# Reading a nanobody interface, substitution by substitution

The target, a putative transcriptional regulator from Owenweeksia hongkongensis (possibly one domain of it): MVRTGKIKALREQNEMTQEVLADFLNVSQPTYARMESGRQKLRVEQLFLLAHVFRVKPIELIDLSNVL

The starting nanobody: EVQLQASGGGLVQAGGSLRLSCAASGRTDSTYDMAWFRQAPGKEREFVTAILKRDNGPSYTDSVKGRFTISRDNAKNTVYLEMNSLKPEDTAVYYCATLRFEVDDEGYLEVGVRYWGQGTQVTVSS

This is the structural model for those sequences.
Amino acid sequence: MVRTGKIKALREQNEMTQEVLADFLNVSQPTYARMESGRQKLRVEQLFLLAHVFRVKPIELIDLSNVL
Amino acid sequence: EVQLQASGGGLVQAGGSLRLSCAASGRTDSTYDMAWFRQAPGKEREFVTAILKRDNGPSYTDSVKGRFTISRDNAKNTVYLEMNSLKPEDTAVYYCATLRFEVDDEGYLEVGVRYWGQGTQVTVSS
Repeated sequence: MVRTGKIKALREQNEMTQEVLADFLNVSQPTYARMESGRQKLRVEQLFLLAHVFRVKPIELIDLSNVL
Repeated sequence: EVQLQASGGGLVQAGGSLRLSCAASGRTDSTYDMAWFRQAPGKEREFVTAILKRDNGPSYTDSVKGRFTISRDNAKNTVYLEMNSLKPEDTAVYYCATLRFEVDDEGYLEVGVRYWGQGTQVTVSS
């Protein structure tokens, strides 16, 4: 449901660490690492916060390929 | 129930342009979250672009940014996809769809297609 590869690419393009984003989302860095690798889901509010941080529209972080 | 009719496909040479249309009928409320998908031969169907009813602007997959433009005419219940600078890799069946967004009891987003349109073939020759 979430484009975790896009999230990783956006983090790297913005030269941010996983620790910085974990702090922004108020989660541990290992929890963020699981989210970014797709091993843990993101809540809608976390998705919107990431969209805000990366200055993209939330729809760009949603994986629409699975709706097929 | 909403029915979606996609049209405007065809054969065009590389560098050319096409305009696809997706007309919605069946319900009188005309505001939907609309998307275009495409499926190239031998590949999975992929997202191309969307225009949301509560969004200030459309979103596009990276491979079409700057070349494709989605727009909406609410008076006609129609969404358009203007495709410019077409490339052979744009060859696909293009589908329009309405989207459904829901949040489950645990706060996770669930996204689906509510209604699919019939596909329209776009073929770009080199």

The site combines a hydrophobic surface (target Met1, Val44, Ile59, Ile62, Leu64 and Val67) with charged residues such as target Lys41, Arg43, Lys57 and Glu60. The nanobody meets it with CDR2, CDR3 and part of its framework. Numbering runs sequentially along each chain, without an antibody scheme.

Every structure and binding effect here is computed, not measured. Each variant alters several binder residues and is compared with the parent sequence, the best design so far, so explanations are inferences.

## CDR3 and its neighbours

Problem: Binder Glu106 hydrogen-bonds through backbone to target Arg43, Tyr108 rests on target Lys41, Leu42 and Arg43, and Leu109 on target Val44 and Ile62. Asp55 has no steady contact. Is p.Asp55Thr/p.Glu106Gln/p.Tyr108Phe/p.Leu109Phe an upgrade?

Solution: No, it's a large predicted downgrade, with no reliable pose. Removing two negative charges near a basic surface may hurt, as may enlarging Leu109.

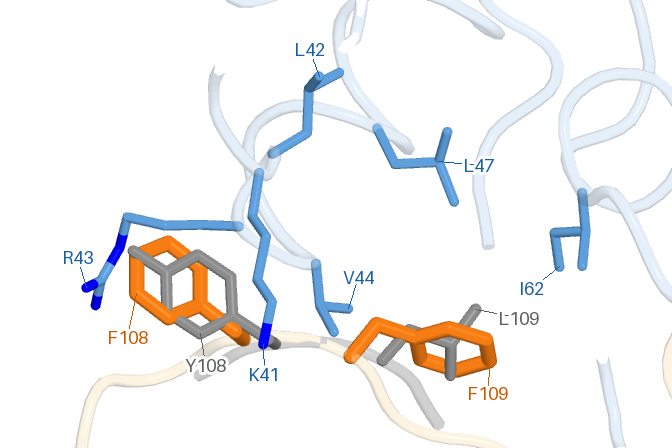
p.Leu109Phe/p.Tyr108Phe beside target Lys41 to Val44 and Ile62, with old side chains gray, new ones orange and target residues blue. Here and below, any dashes link polar atoms that lie close in one sampled model; the discussion ignores those that don't recur across predictions.

Problem: In CDR2, Leu52 sits against target Ile59 and Gly57 grazes target Lys57. In CDR3, Gly112 brushes target Val67 and Val113 leans on it. How does p.Leu52His/p.Gly57Val/p.Gly112Ser/p.Val113Met change affinity?

Solution: It probably lowers it, and the predicted placement is uncertain. Replacing glycines may restrict the loops' shapes.

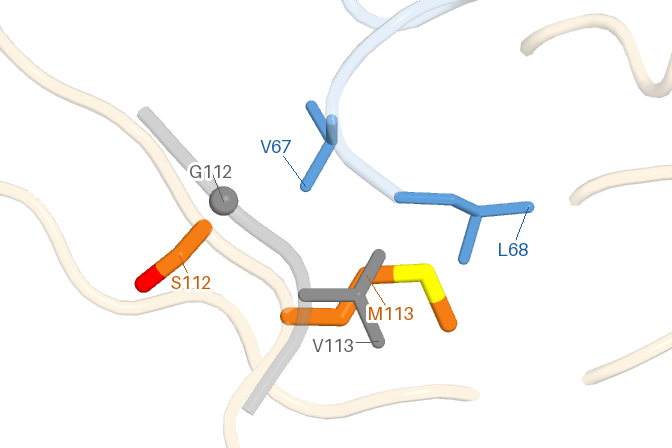
p.Val113Met/p.Gly112Ser near target Val67 and Leu68.

Problem: Binder Val111 nestles among target Met1, Ile62, Leu64 and Val67, and Phe101 covers target Ile59. Gly57 and Tyr108 flank target Lys57 and Lys41 to Arg43, respectively. What does p.Gly57Glu/p.Phe101Glu/p.Tyr108Trp/p.Val111Asn do to binding?

Solution: It greatly weakens predicted binding, leaving no convincing pose. Polar groups at 101 and 111 would shed water without finding good partners.

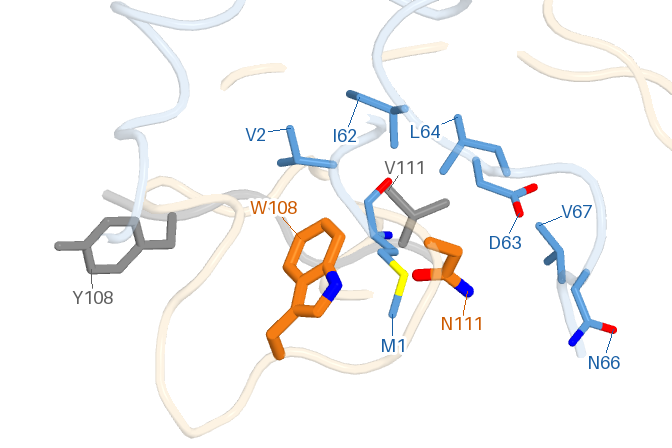
p.Val111Asn/p.Tyr108Trp with target Met1, Ile62, Leu64 and Val67.

Problem: Does p.Leu52Gln/p.Glu106Asn/p.Val111Phe/p.Gly112Arg affect binding? The old residues meet target Ile59, Arg43, the Leu64 patch and, faintly, Val67, in that order.

Solution: It seems to: predicted binding weakens sharply, and no dependable complex emerges. Phenylalanine may be too bulky for valine's niche.

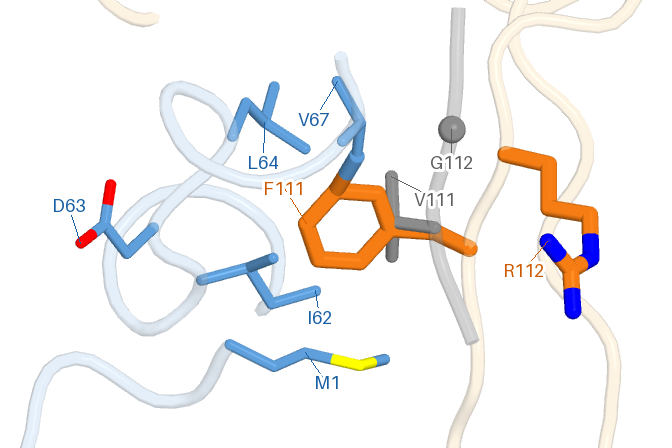
p.Val111Phe/p.Gly112Arg with target Met1, Ile62, Leu64 and Val67.

Problem: Binder Gly107 forms a backbone-to-backbone hydrogen bond with target Val44, next to Tyr108's contact with target Lys41 to Arg43. Gly57 skims target Lys57, and Val113 touches target Val67. Is p.Gly57Ile/p.Gly107Gln/p.Tyr108Ser/p.Val113Gly an upgrade?

Solution: No, it's a steep predicted downgrade without a trustworthy pose. Serine and glycine likely give up too much packing surface.

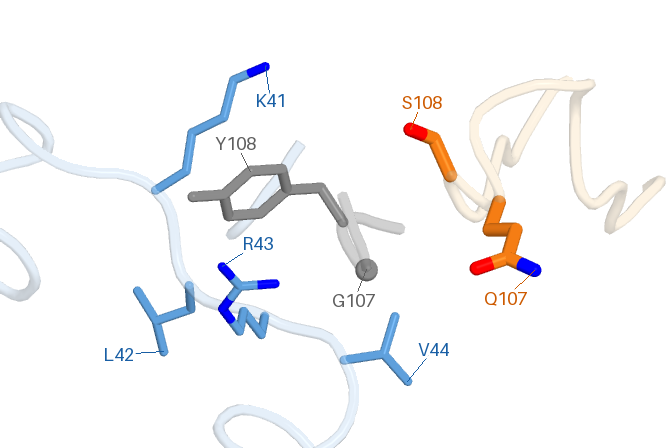
p.Tyr108Ser/p.Gly107Gln overlaid on the parent's pose, beside target Lys41 to Val44.

## CDR2 and the surface around target Ile59

Problem: Binder Pro58 makes a backbone hydrogen bond to target Lys57, while Thr31 (CDR1), Arg54 and Asn56 have no steady contacts. How does p.Thr31Val/p.Arg54Ala/p.Asn56Gly/p.Pro58Thr change affinity?

Solution: It probably raises it greatly, and this variant becomes the parent sequence. Thr58 grazes target Ile59 and Glu60, and Gly56 grazes target Lys57, to which binder Asp55 now makes a backbone hydrogen bond. Framework Phe37 gains target Leu68, although Phe101 and Val113 loosen their contacts. A more flexible, less positive CDR2 may settle better beside the lysine, but no single substitution can be credited.

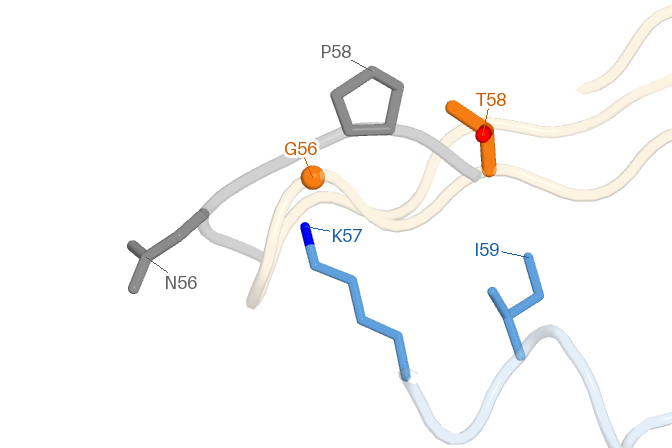
p.Pro58Thr/p.Asn56Gly near target Lys57 and Ile59.

Problem: Binder Leu52 covers target Ile59, Tyr108 target Lys41 to Arg43, and Leu109 target Val44 and Ile62. Gly112 skims target Val67. What does p.Leu52Met/p.Tyr108Phe/p.Leu109Asp/p.Gly112Ile do to binding?

Solution: It weakens predicted binding severely. Met52 and Ile112 keep the old contacts, but Phe108 moves onto target Met1, Val2 and Ile62, and Asp109 forms a salt bridge with target Lys41. The framework loses target Leu68. New polar bonds apparently cannot replace leucine's packing.

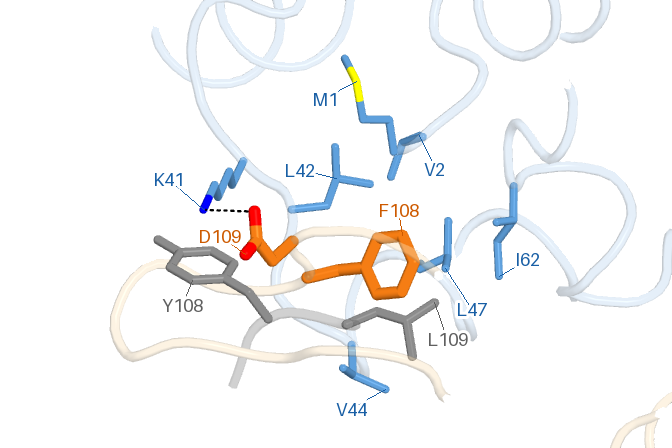
p.Tyr108Phe/p.Leu109Asp among target Met1, Val2, Lys41, Leu42 and Ile62.

Problem: Does p.Leu52Val/p.Gly56Asp/p.Gly107Leu/p.Leu109Val affect binding? The old residues meet target Ile59, Lys57 (lightly), the Val44 backbone, and Val44 plus Ile62, respectively.

Solution: It seems to: predicted binding weakens. Leu107 keeps the backbone bond and adds target Arg43, and the CDR2 pair keep their contacts. The shorter Val109 no longer reaches target Ile62, a plausible cost even though binder Phe101 picks it up.

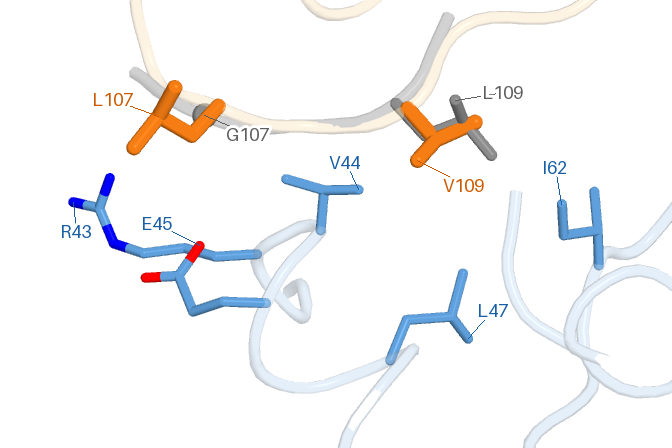
p.Leu109Val/p.Gly107Leu with target Arg43, Val44 and Ile62.

Problem: Binder Asp33 and Lys53 lack steady contacts, Leu52 rests on target Ile59, and Gly56 brushes target Lys57. Is p.Asp33Ala/p.Leu52Asn/p.Lys53Leu/p.Gly56Asp an upgrade?

Solution: No, it's a major predicted downgrade, and the pose shifts. Asn52 hydrogen-bonds to the backbone of target Ile59, and Ala33 grazes target Leu64. Binder Asp55 loses its bond to target Lys57, and the framework leaves target Leu68, perhaps because CDR2 is reshaped.

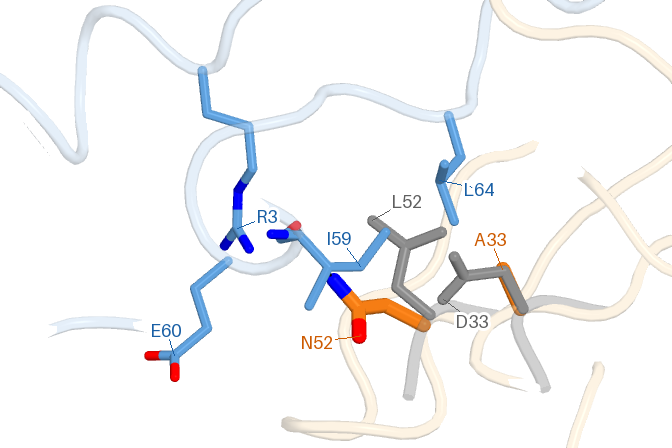
p.Leu52Asn/p.Asp33Ala near target Ile59 and Leu64, with the parent overlaid on the variant's pose.

## The hydrophobic contacts of both loops

Problem: Binder Leu52 touches target Ile59, Val103 target Val44, Tyr108 target Lys41 to Arg43, and Val111 target Met1, Leu64 and Val67. How does p.Leu52Arg/p.Val103Asp/p.Tyr108Ile/p.Val111Pro change affinity?

Solution: It probably lowers it drastically, with no reliable placement. Two charges would face hydrophobic side chains, and proline may distort CDR3.

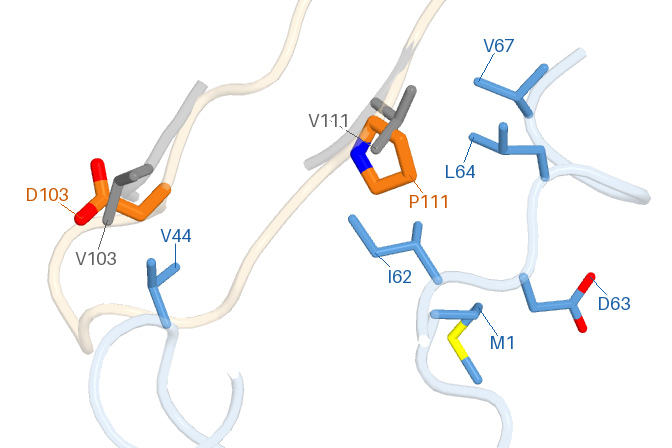
p.Val111Pro/p.Val103Asp with target Met1, Val44, Leu64 and Val67.

Problem: Binder Gly57 skims target Lys57 and Ile59, and Ser59 packs against that isoleucine. Tyr108 and Leu109 span target Lys41 to Val44 and Ile62. What does p.Gly57Asn/p.Ser59Arg/p.Tyr108Asn/p.Leu109Tyr do to binding?

Solution: It weakens predicted binding greatly, and the pose is unresolved. Arginine may crowd serine's spot, while asparagine lacks tyrosine's broad ring.

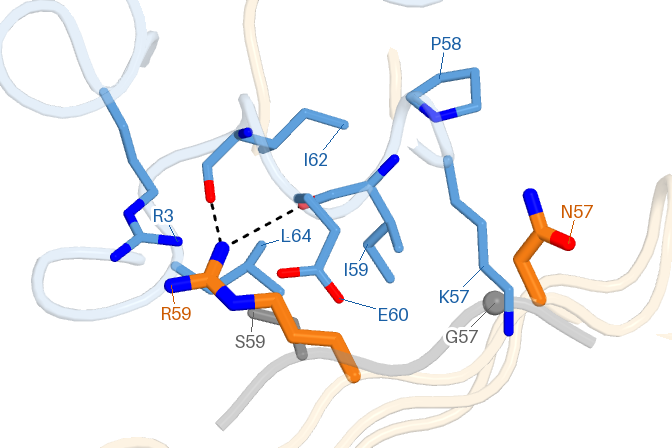
p.Ser59Arg/p.Gly57Asn around target Lys57, Ile59 and Glu60.

Problem: Does p.Gly57Leu/p.Ser59Ile/p.Gly107Val/p.Val113Ser affect binding? Binder Gly57 and Ser59 border target Ile59, Gly107 bonds to target Val44, and Val113 grazes target Val67 and Leu68.

Solution: It seems to: predicted binding collapses, with no credible pose. Branched side chains may not fit where three small residues lie close to the target.

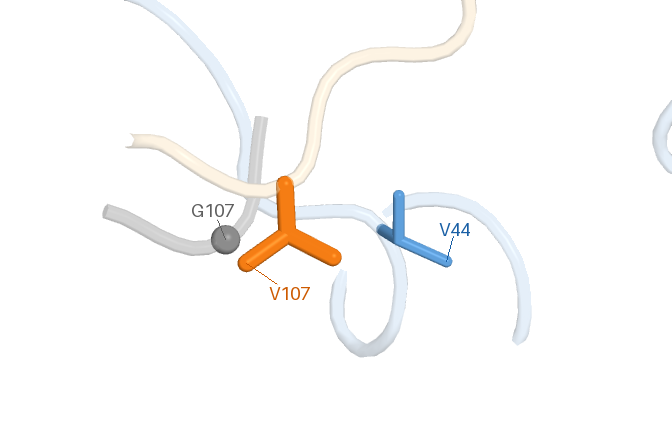
p.Gly107Val beside target Val44.

Problem: Binder Leu52 and Gly57 border target Ile59, Leu99 brushes target Leu64, and Val111 fits among target Met1, Leu64 and Val67. Is p.Leu52Ile/p.Gly57Leu/p.Leu99Phe/p.Val111Ala an upgrade?

Solution: No, it's a large predicted downgrade. Ile52 keeps its contact, Leu57 presses on target Lys57 and Ile59, and Phe99 takes over target Leu64 from Ala111. Binder Asp55 loses target Lys57, suggesting that the added packing displaces something more useful.

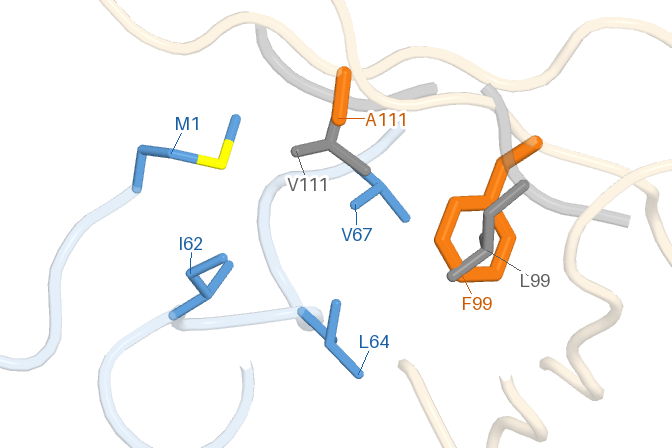
p.Val111Ala/p.Leu99Phe with target Met1, Leu64 and Val67.

Problem: Binder Val103 and Leu109 both touch target Val44, Tyr108 lines target Lys41 to Arg43, and Gly57 skims target Lys57 and Ile59. How does p.Gly57Glu/p.Val103Ile/p.Tyr108Pro/p.Leu109Val change affinity?

Solution: It probably lowers it sharply, and no firm pose appears. Proline removes the aromatic ring and may bend the backbone that pairs with the target.

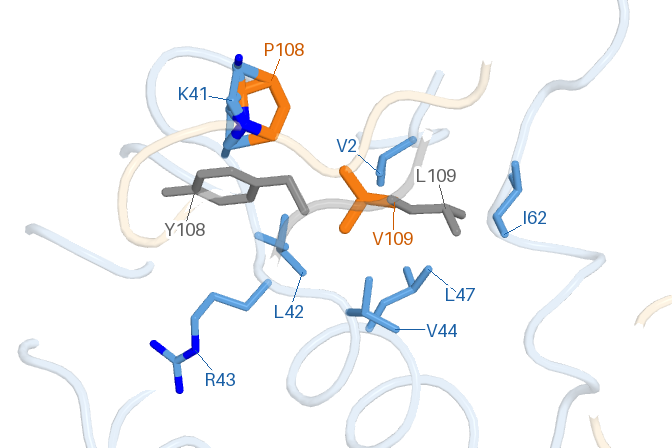
p.Leu109Val/p.Tyr108Pro with target Lys41 to Val44 and Ile62.

Problem: Binder Thr58 grazes target Ile59 and Glu60, and Gly112 target Val67. Tyr108 and Leu109 hold target Lys41 to Val44 and Ile62. What does p.Thr58Phe/p.Tyr108Trp/p.Leu109Lys/p.Gly112His do to binding?

Solution: It weakens predicted binding heavily, leaving the placement uncertain. Lysine likely suits neither leucine's hydrophobic seat nor the positive charges nearby.

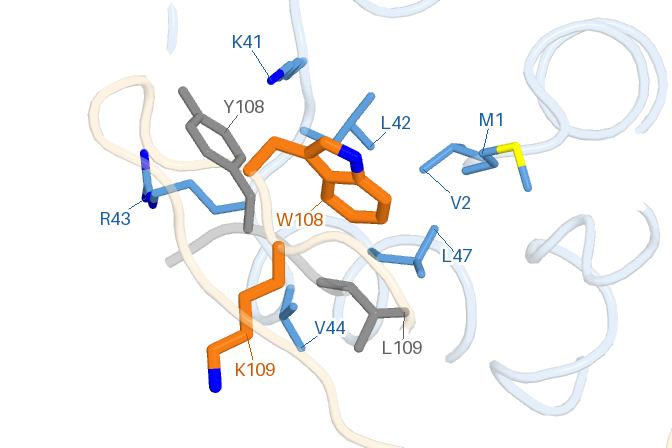
p.Tyr108Trp/p.Leu109Lys with target Met1 and Lys41 to Val44.

## The rim near target Ile59 and Val67

Problem: In CDR1, Tyr32 and Asp33 lack steady contacts. Binder Leu52 rests on target Ile59, and Gly112 brushes target Val67. Does p.Tyr32Ser/p.Asp33Ala/p.Leu52Ser/p.Gly112Thr affect binding?

Solution: It seems to: predicted binding improves, making this the parent sequence. Ala33 and Ser52 only graze target Ile59, and Thr112 still brushes target Val67. Elsewhere, binder Phe101 regains target Ile59, Leu99 settles on target Leu64, and Leu109 adds target Met1. Smaller residues may let CDR3 close in. However, p.Asp33Ala also appears in a much poorer variant, so the credit stays with the combination.

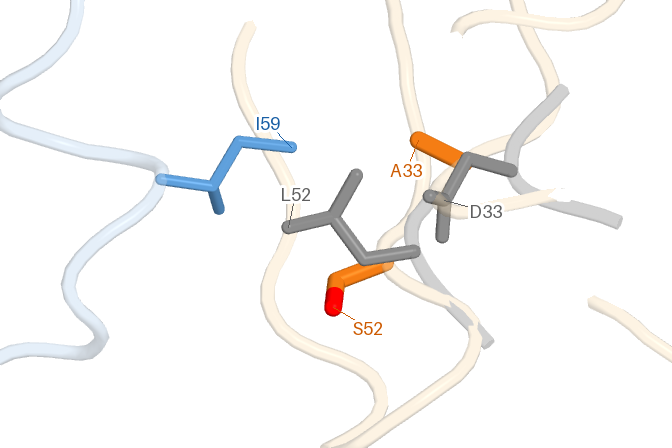
p.Leu52Ser/p.Asp33Ala beside target Ile59.

Problem: Binder Ser52 and Gly57 skim target Ile59, Val103 touches target Val44, and Thr112 grazes target Val67. Is p.Ser52Leu/p.Gly57Tyr/p.Val103Ile/p.Thr112Val an upgrade?

Solution: No, it's a steep predicted downgrade. Leu52 and Tyr57 both pack against target Ile59, and Tyr57 also reaches target Glu60, while the CDR3 pair keep their contacts. Binder Asp55 trades its backbone bond to target Lys57 for a salt bridge, and Asp62 loses its bridge to target Arg3. Extra bulk may push CDR2 out of position.

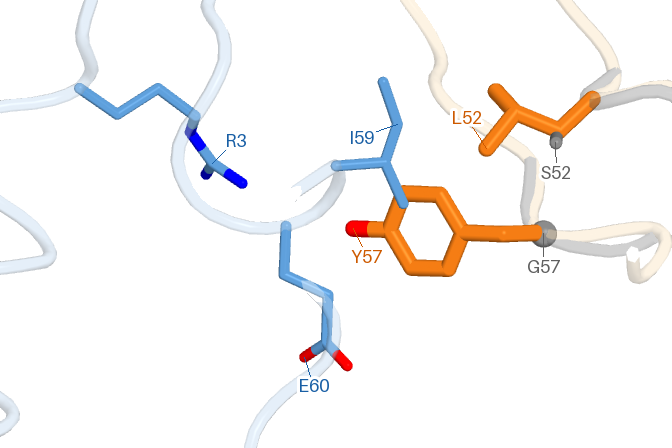
p.Gly57Tyr/p.Ser52Leu near target Arg3, Ile59 and Glu60, with the parent overlaid on the variant's pose.

## What this target wants

The best design carries p.Thr31Val/p.Tyr32Ser/p.Asp33Ala/p.Leu52Ser/p.Arg54Ala/p.Asn56Gly/p.Pro58Thr/p.Gly112Thr. It is predicted to bind far better than the start, with a confidently modelled interface.

Its sequence: EVQLQASGGGLVQAGGSLRLSCAASGRTDSVSAMAWFRQAPGKEREFVTAISKADGGTSYTDSVKGRFTISRDNAKNTVYLEMNSLKPEDTAVYYCATLRFEVDDEGYLEVTVRYWGQGTQVTVSS

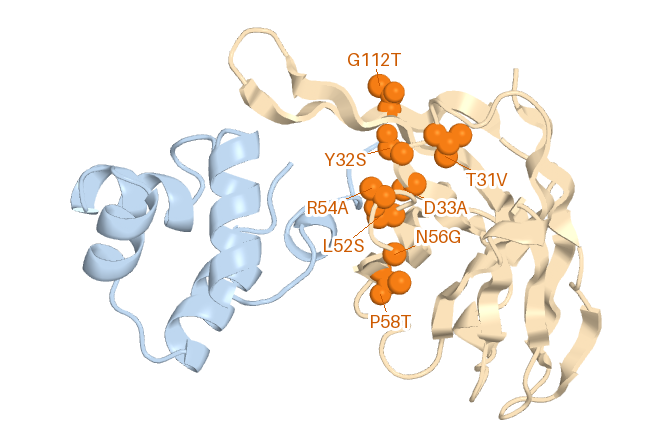
The final complex, with the target pale blue, the binder pale orange and the side chains that differ from the start as orange spheres.

The predictions favor keeping CDR3's core: aromatic Tyr108 along target Lys41 to Arg43, Gly107 bonded to the backbone of target Val44, and aliphatic Val103, Leu109 and Val111 over target Val44, Ile62, Met1 and Val67. Binder Phe101 covers target Ile59, while Leu99, Val113 and framework Phe37, Arg45, Phe47 and Trp116 enclose target Leu64, Val67 and Leu68.

In CDR2, they favor small residues at 52 and 56 to 59, with Asp55 making a backbone hydrogen bond to target Lys57. Framework Asp62 supplies a negative charge for target Arg3.

They disfavor charges on the hydrophobic surface, bulk in CDR2, and replacing binder Gly57, Tyr108, Leu109 or Val111. Every variant altering one of those four fares worse, though always alongside other substitutions.